Minibinder variants against bacterial DNA polymerase IV

This site on bacterial DNA polymerase IV mixes charge with grease. Arginines and an aspartate lie among methionine, isoleucine and leucine side chains, and loops leave stretches of backbone open to hydrogen bonding. A binder has to cover the nonpolar surface while compensating any polar group it takes out of water.

The target sequence is: MTEEQDLAQIIRQAPNSRSSLPVSKLRGVPPRVRMALKARRISSCGQLLRAAGKAEWRASLAELTGIDPALLTTLVQRADMSRIRGVGAIFGMMLEDLGIRDVQTLAVQDPAELHERLRRYNQRMRLARRSPTPEEVADWIAQARQLEPLVTY

The starting design, an 89-residue minibinder, is: SPEAFAEIREEFREVLAAFQSRNPEGYRRFREAAAELLAKRRASGSQTIPDFMLDVHALFREAAGGGDDDSEDVVEFLMPFRSFMLELQ

Modelled complex:
Amino acid sequence: MTEEQDLAQIIRQAPNSRSSLPVSKLRGVPPRVRMALKARRISSCGQLLRAAGKAEWRASLAELTGIDPALLTTLVQRADMSRIRGVGAIFGMMLEDLGIRDVQTLAVQDPAELHERLRRYNQRMRLARRSPTPEEVADWIAQARQLEPLVTY
Amino acid sequence: SPEAFAEIREEFREVLAAFQSRNPEGYRRFREAAAELLAKRRASGSQTIPDFMLDVHALFREAAGGGDDDSEDVVEFLMPFRSFMLELQ
């Protein structure tokens, strides 16, 4: 393989920097919940996905920590969505409001249709200074299609 | 519903108290700008409540983050703001 092909393959396989994103950076994490997760050595989104992506493991973690199962599911979903570069907290909130809460759901969206839904949503709600561009939305979906599904129900 | 708006108002108060603790100077600028905006709205009487709240949101973003939509302060303000805009619908 050429040097460029080797580098491209390494870049594609490199850990997503979003997997090291602290759980404390996720929207809606109460301090008590952050500390309960930290006590079990879960401080990053990647660690949260590994520990609680599968439904059975998430249910066990909720029982062990006393975290509300619905809240834990929401946090796991936000950790999952954090794997998509360019989806910040605000665009992530907009996606959640449209029912797109995990990577698998994002991966099956039509890029043009999702862009229009987001544009209309932000015109009404004004959550973001600007709506995402068609190119940004298409890129998010392309990323989602390359990622393994990690969240089960 | 009046109960839902009361809860949203309380959430705004909590968010603003936390913002004041983290960034007292930003809070002061926001408070002054918002008071001026409210005075202009009362004087004119023509601005709708959703448009007023959009303007308040813009003032907060300026005071808190300048241009960074993902700042912790802006994201925390957005949670009750989103609730408010949904309740109006």

All structures and effects on binding here are computed from models of the interface, not measured. Each step edits the reference, meaning the best design so far. The starting binder meets the target through helices 3 and 4, the loop between them and its C-terminal residue.

The modeled complex suggests that Q89->E leaves binding about where it is. At the binder's C-terminus, glutamine rests against target R124 and hydrogen bonds to it. Glutamate forms a salt bridge instead, and the backbone of binder G67 picks up a hydrogen bond to target R129. Trading one polar interaction for another may yield little at a chain end. The start remains the reference.

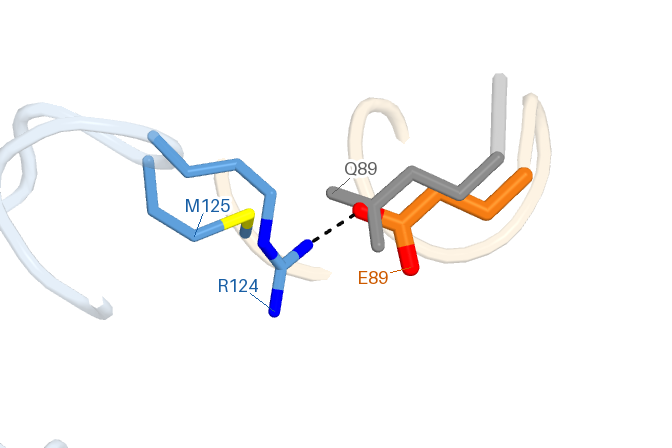
Binder Q89->E beside target R124 and M125, with the old side chain gray, the new one orange and target residues blue. Here and below, any dashes link polar atoms that lie close in one sampled model; the description keeps to bonds found in a majority of the models.

If you make L86->A, predicted binding goes down. This helix 4 leucine lies against target M125, whereas alanine keeps no steady contact, so lost nonpolar coverage is the likely cost. Binder M79 also leaves target R27, binder Q89 loses its hydrogen bond, and binder R82 pairs with target E96 while nearing the like charge of target R78. The edit is dropped.

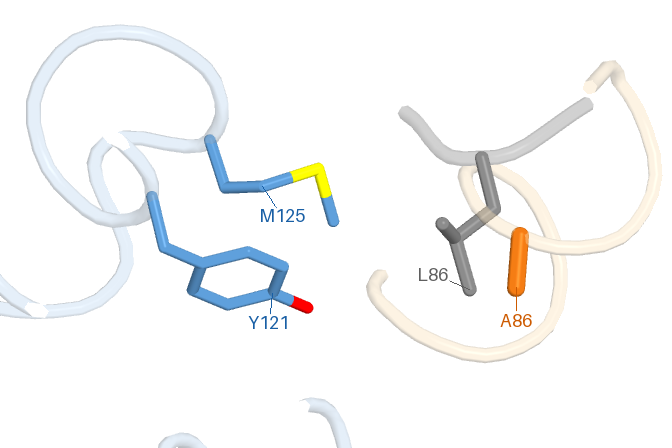
Binder L86->A with target Y121 and M125.

Y27->H is computed to be favorable for binding. Neither residue makes steady contact with the target from this position in binder helix 2, so the contacts do not explain the gain. The H27 variant becomes the reference.

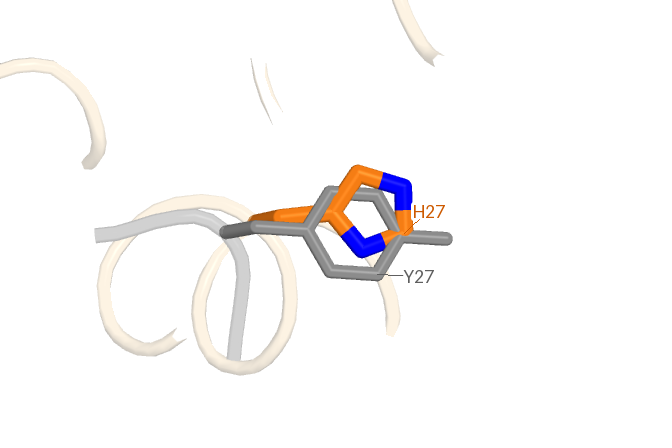
Binder Y27->H, with no target residue near enough to draw.

The next step is D69->M, and its predicted consequence is a loss. The binder's loop aspartate lies against target R129, forming a salt bridge with its side chain and a hydrogen bond with its backbone. Methionine exchanges all this for contact with target F91, apparently a poor substitute for the charge pairing. D69 stays.

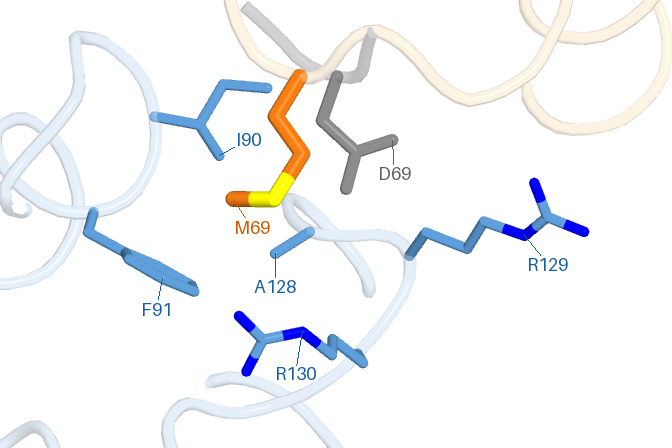
Binder D69->M with target I90, F91, A128, R129 and R130.

The model suggests that G66->W loosens binding. Glycine, in the same binder loop, hydrogen bonds through its backbone to target R129. Tryptophan leans on that arginine but lacks the bond, perhaps because the loop cannot keep the shape glycine allows. The reference is unchanged.

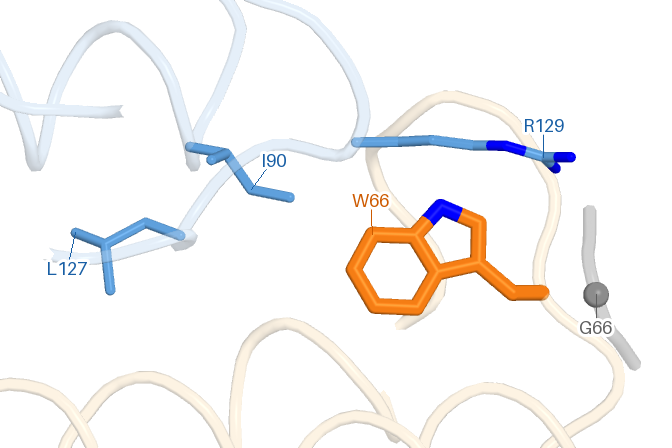
Binder G66->W with target I90, L127 and R129.

With L78->P, predicted binding falls sharply. The leucine in binder helix 4 sits against target I90 and L127, and the proline variant cannot be placed on the target with confidence. Proline lacks the amide hydrogen that a helix uses, so distortion of this interface helix is a plausible cause. The edit is discarded.

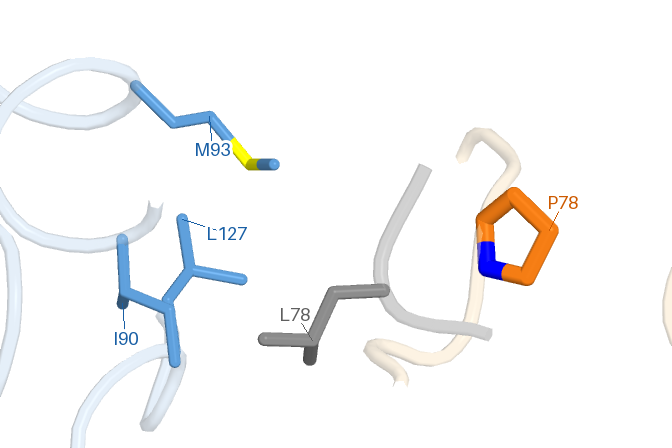
Binder L78->P, laid onto the earlier design's pose, with target I90, M93 and L127.

D70->N is predicted to be unfavorable. In the reference, this binder loop aspartate only grazes target G88, A89 and I90. Asparagine brushes A89 alone, and binder R61 loses its hydrogen bond to the backbone of target L127. Since the side chains are similar in size, charge or hydrogen bonding probably matters here, although such light contacts leave the reason uncertain. D70 stays.

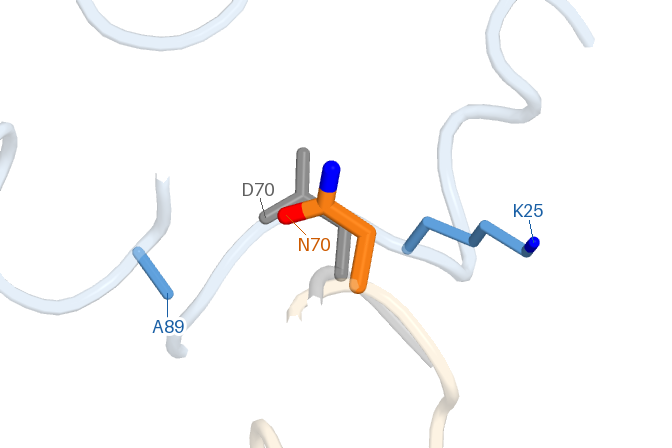
Binder D70->N, with the old binder laid onto the new pose, near target K25 and A89.

For L78->K, the computed result is no real difference. Lysine keeps the contacts with target I90 and L127, presumably through its hydrocarbon stem, reaches target M93 and hydrogen bonds to the L127 backbone. Binder R61, D68 and D70 gain interactions with target R129. However, binder H57 lets go of target R126 and L127, and R61 loses its own bond to the L127 backbone. These changes seem to cancel, and the reference stands.

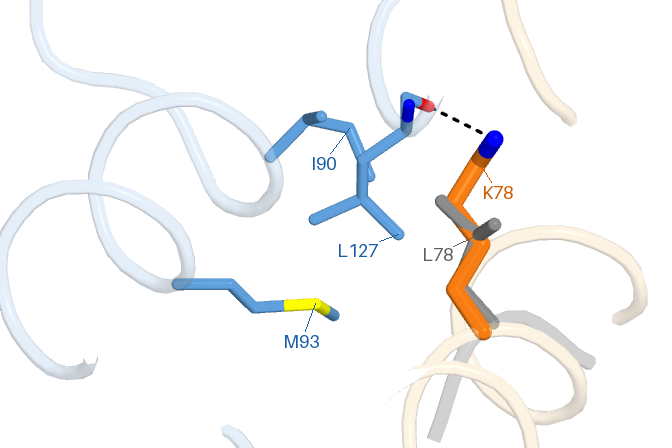
Binder L78->K with target I90, M93 and L127.

Modeling suggests that R82->G weakens binding greatly. From binder helix 4, arginine lies across target M93 and L127 and forms a salt bridge with target D97. The glycine variant has no reliable bound arrangement. Removing the side chain forfeits both kinds of contact, and glycine may also destabilize the helix. R82 is retained.

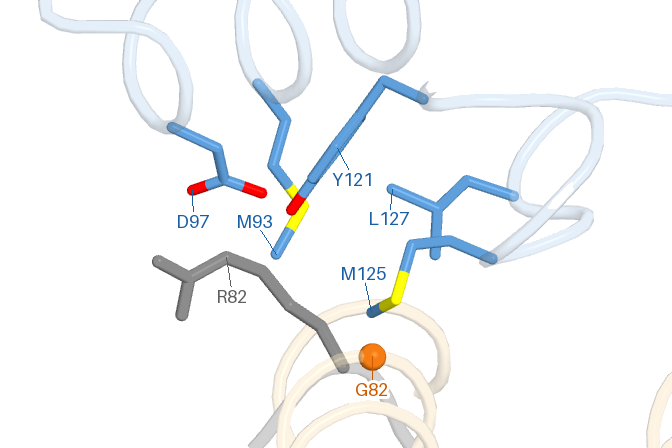
Binder R82->G with target M93, D97, Y121, M125 and L127.

If you make L78->A, expected binding goes up. Alanine only skims target I90, M93 and L127, but its neighbors adjust. Binder V75 gains contact with I90, while binder R61 moves its backbone partner from target L127 to R126 and settles against target R129. Binder R82 loses touch with L127. A small residue may let helix 4 seat better, and together with the lysine result this suggests that proline's problem is its backbone. A78 joins H27 in the reference.

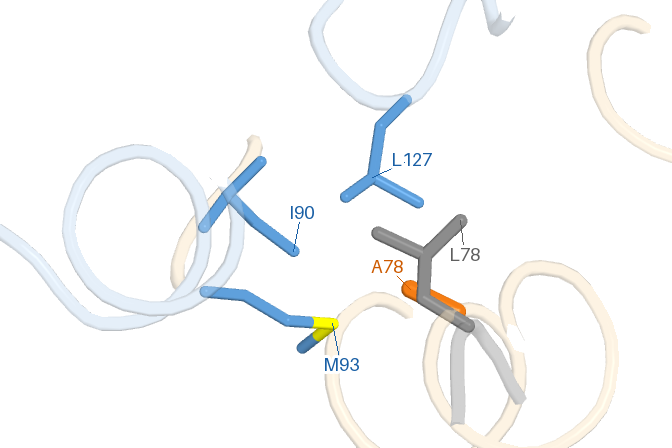
Binder L78->A with target I90, M93 and L127.

D69->Y with F81->Y is strongly unfavorable for predicted binding. In the reference, binder D69 engages target R129 from the loop, and binder F81 covers target L127 from helix 4. The variant yields no trustworthy complex. Losing the acidic group could hurt, as the methionine variant suggests, and so could putting a hydroxyl near leucine, but this step cannot separate them. Neither edit is kept.

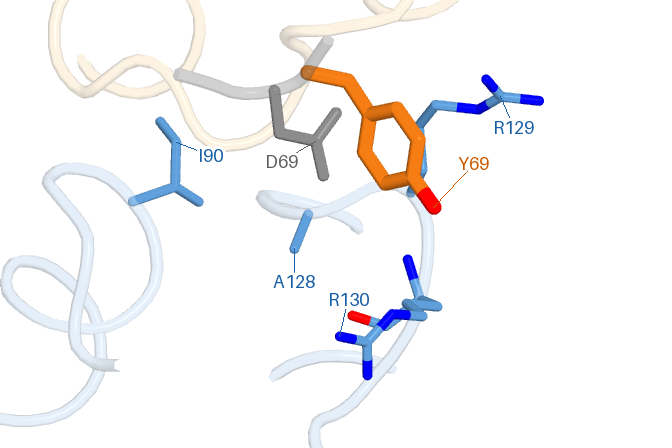
Binder D69->Y, laid onto the earlier design's pose, with target I90, A128, R129 and R130.

Pairing L54->A with Q89->E brings a predicted gain. Alanine in binder helix 3 still touches target R126, and the terminal glutamate turns a glancing contact with target R124 into a close one with a salt bridge. R126 gains a salt bridge with binder D51 and contact with binder F81, although binder R61 and D69 lose hydrogen bonds to the target backbone. Trimming the leucine may make room around R126. Still, Q89->E is neutral alone in an earlier background and L54->A is never tested alone, so the credit belongs to the pair. Both enter the reference.

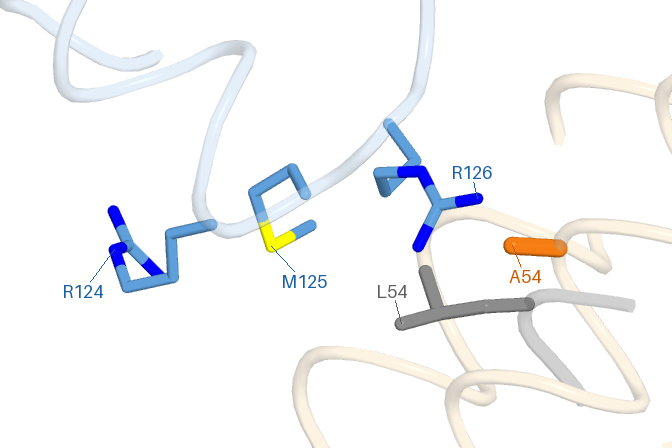
Binder L54->A with target R124, M125 and R126.

The model indicates that V75->L with R82->M loosens binding severely. Both sit in binder helix 4, where valine fits against target R27, A89 and I90, and arginine meets target M93 and D97. The variant's placement is too uncertain to read contacts from. Methionine cannot make the salt bridge and leucine may crowd the valine's space, so either or both could be responsible. The pair is dropped.

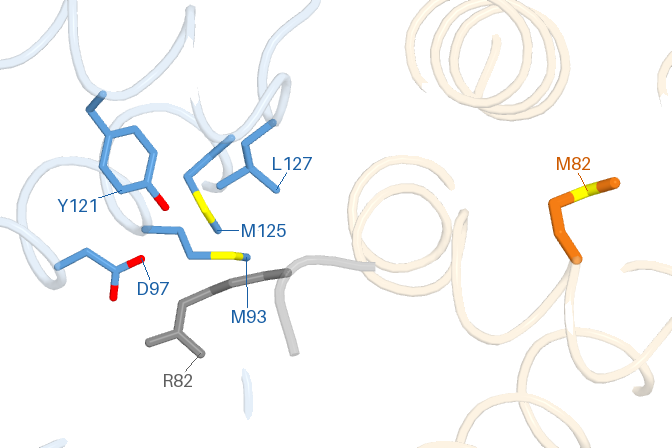
Binder R82->M, laid onto the earlier design's pose, with target M93, D97, Y121, M125 and L127.

If you make E7->R, predicted binding stays put. This position in binder helix 1 has no lasting target contact with either charge, which probably explains the indifference. The reference keeps E7.

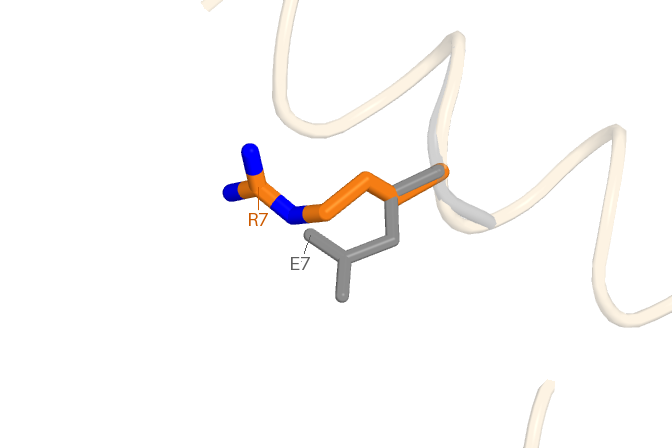
Binder E7->R, with no target residue close enough to show.

A54->Q with M79->W is computed to be unfavorable. Glutamine in helix 3 stays against target R126 and adds a hydrogen bond to the backbone of target R124. Tryptophan in helix 4 keeps methionine's contact with target R27 and extends to target M93. Binder E11 also pairs with R27, and binder R61 and D69 regain their bonds to the target backbone. Against this, binder D51 and F81 lose their interactions with R126, and binder E89 no longer lies against R124. The added bulk may displace more valuable contacts than it creates, though neither edit can be singled out. Both are set aside.

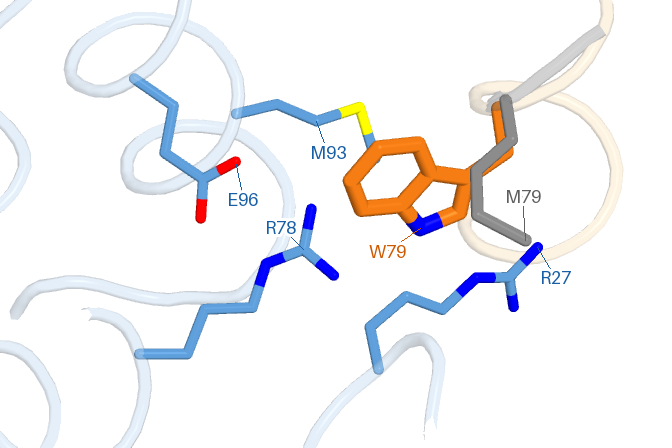
Binder M79->W with target R27, R78, M93 and E96.

For D70->V, the predicted consequence is a loss. In this reference, the binder's loop aspartate rests on target G88 and hydrogen bonds to the backbone of target A89 and I90. Valine touches I90 but cannot make those bonds, and neighboring binder D69 loses its hold on target R129, including a salt bridge. Taken with the asparagine result, this suggests that a carboxylate suits the start of this target helix and helps position the binder loop. D70 stays.

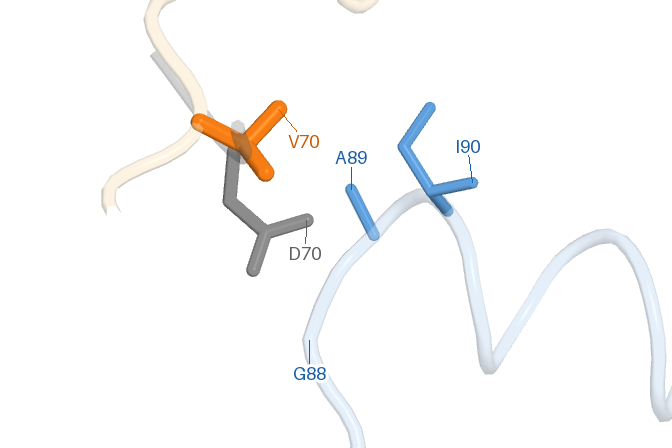
Binder D70->V with target G88, A89 and I90.

The best design overall carries Y27->H, L54->A, L78->A and Q89->E. It is predicted to bind far better than the start, and its interface is modeled with confidence.

Its sequence is: SPEAFAEIREEFREVLAAFQSRNPEGHRRFREAAAELLAKRRASGSQTIPDFMADVHALFREAAGGGDDDSEDVVEFAMPFRSFMLELE

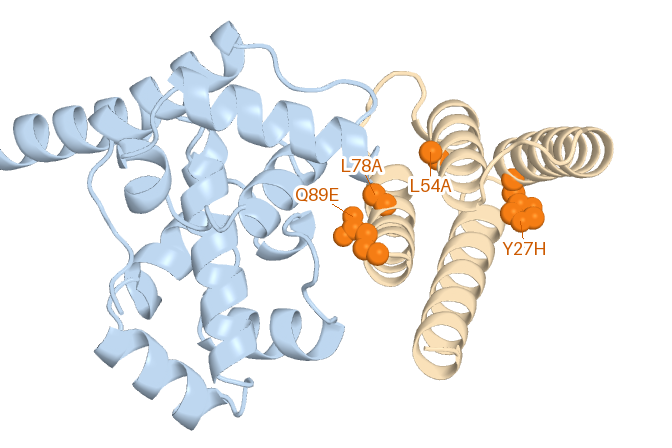
The whole final complex, with the target pale blue, the binder pale orange and side chains that differ from the start as orange spheres.

The predictions favor a binder that combines nonpolar coverage with well-placed charge partners. On helix 4, that means R82 reaching target D97 across M93, and a substantial hydrophobic residue at 86 against target M125. Binder V75, M79, F81 and M85 complete that face, though none is tested alone. The binder loop does best with glycine at 66, aspartate at 69 for target R129, and aspartate at 70 for the backbone of target A89 and I90. In the final model, binder D51, E62 and E89 pair with target R126, R129 and R124 respectively, and binder H57 bonds to the R126 backbone.

The predictions also favor alanine at binder position 78, alanine at 54 alongside E89, and, for reasons the contacts leave open, histidine at 27. They argue against proline at 78, glycine at 82, neutral replacements for D69 or D70, and adding bulk simply to touch more of the target.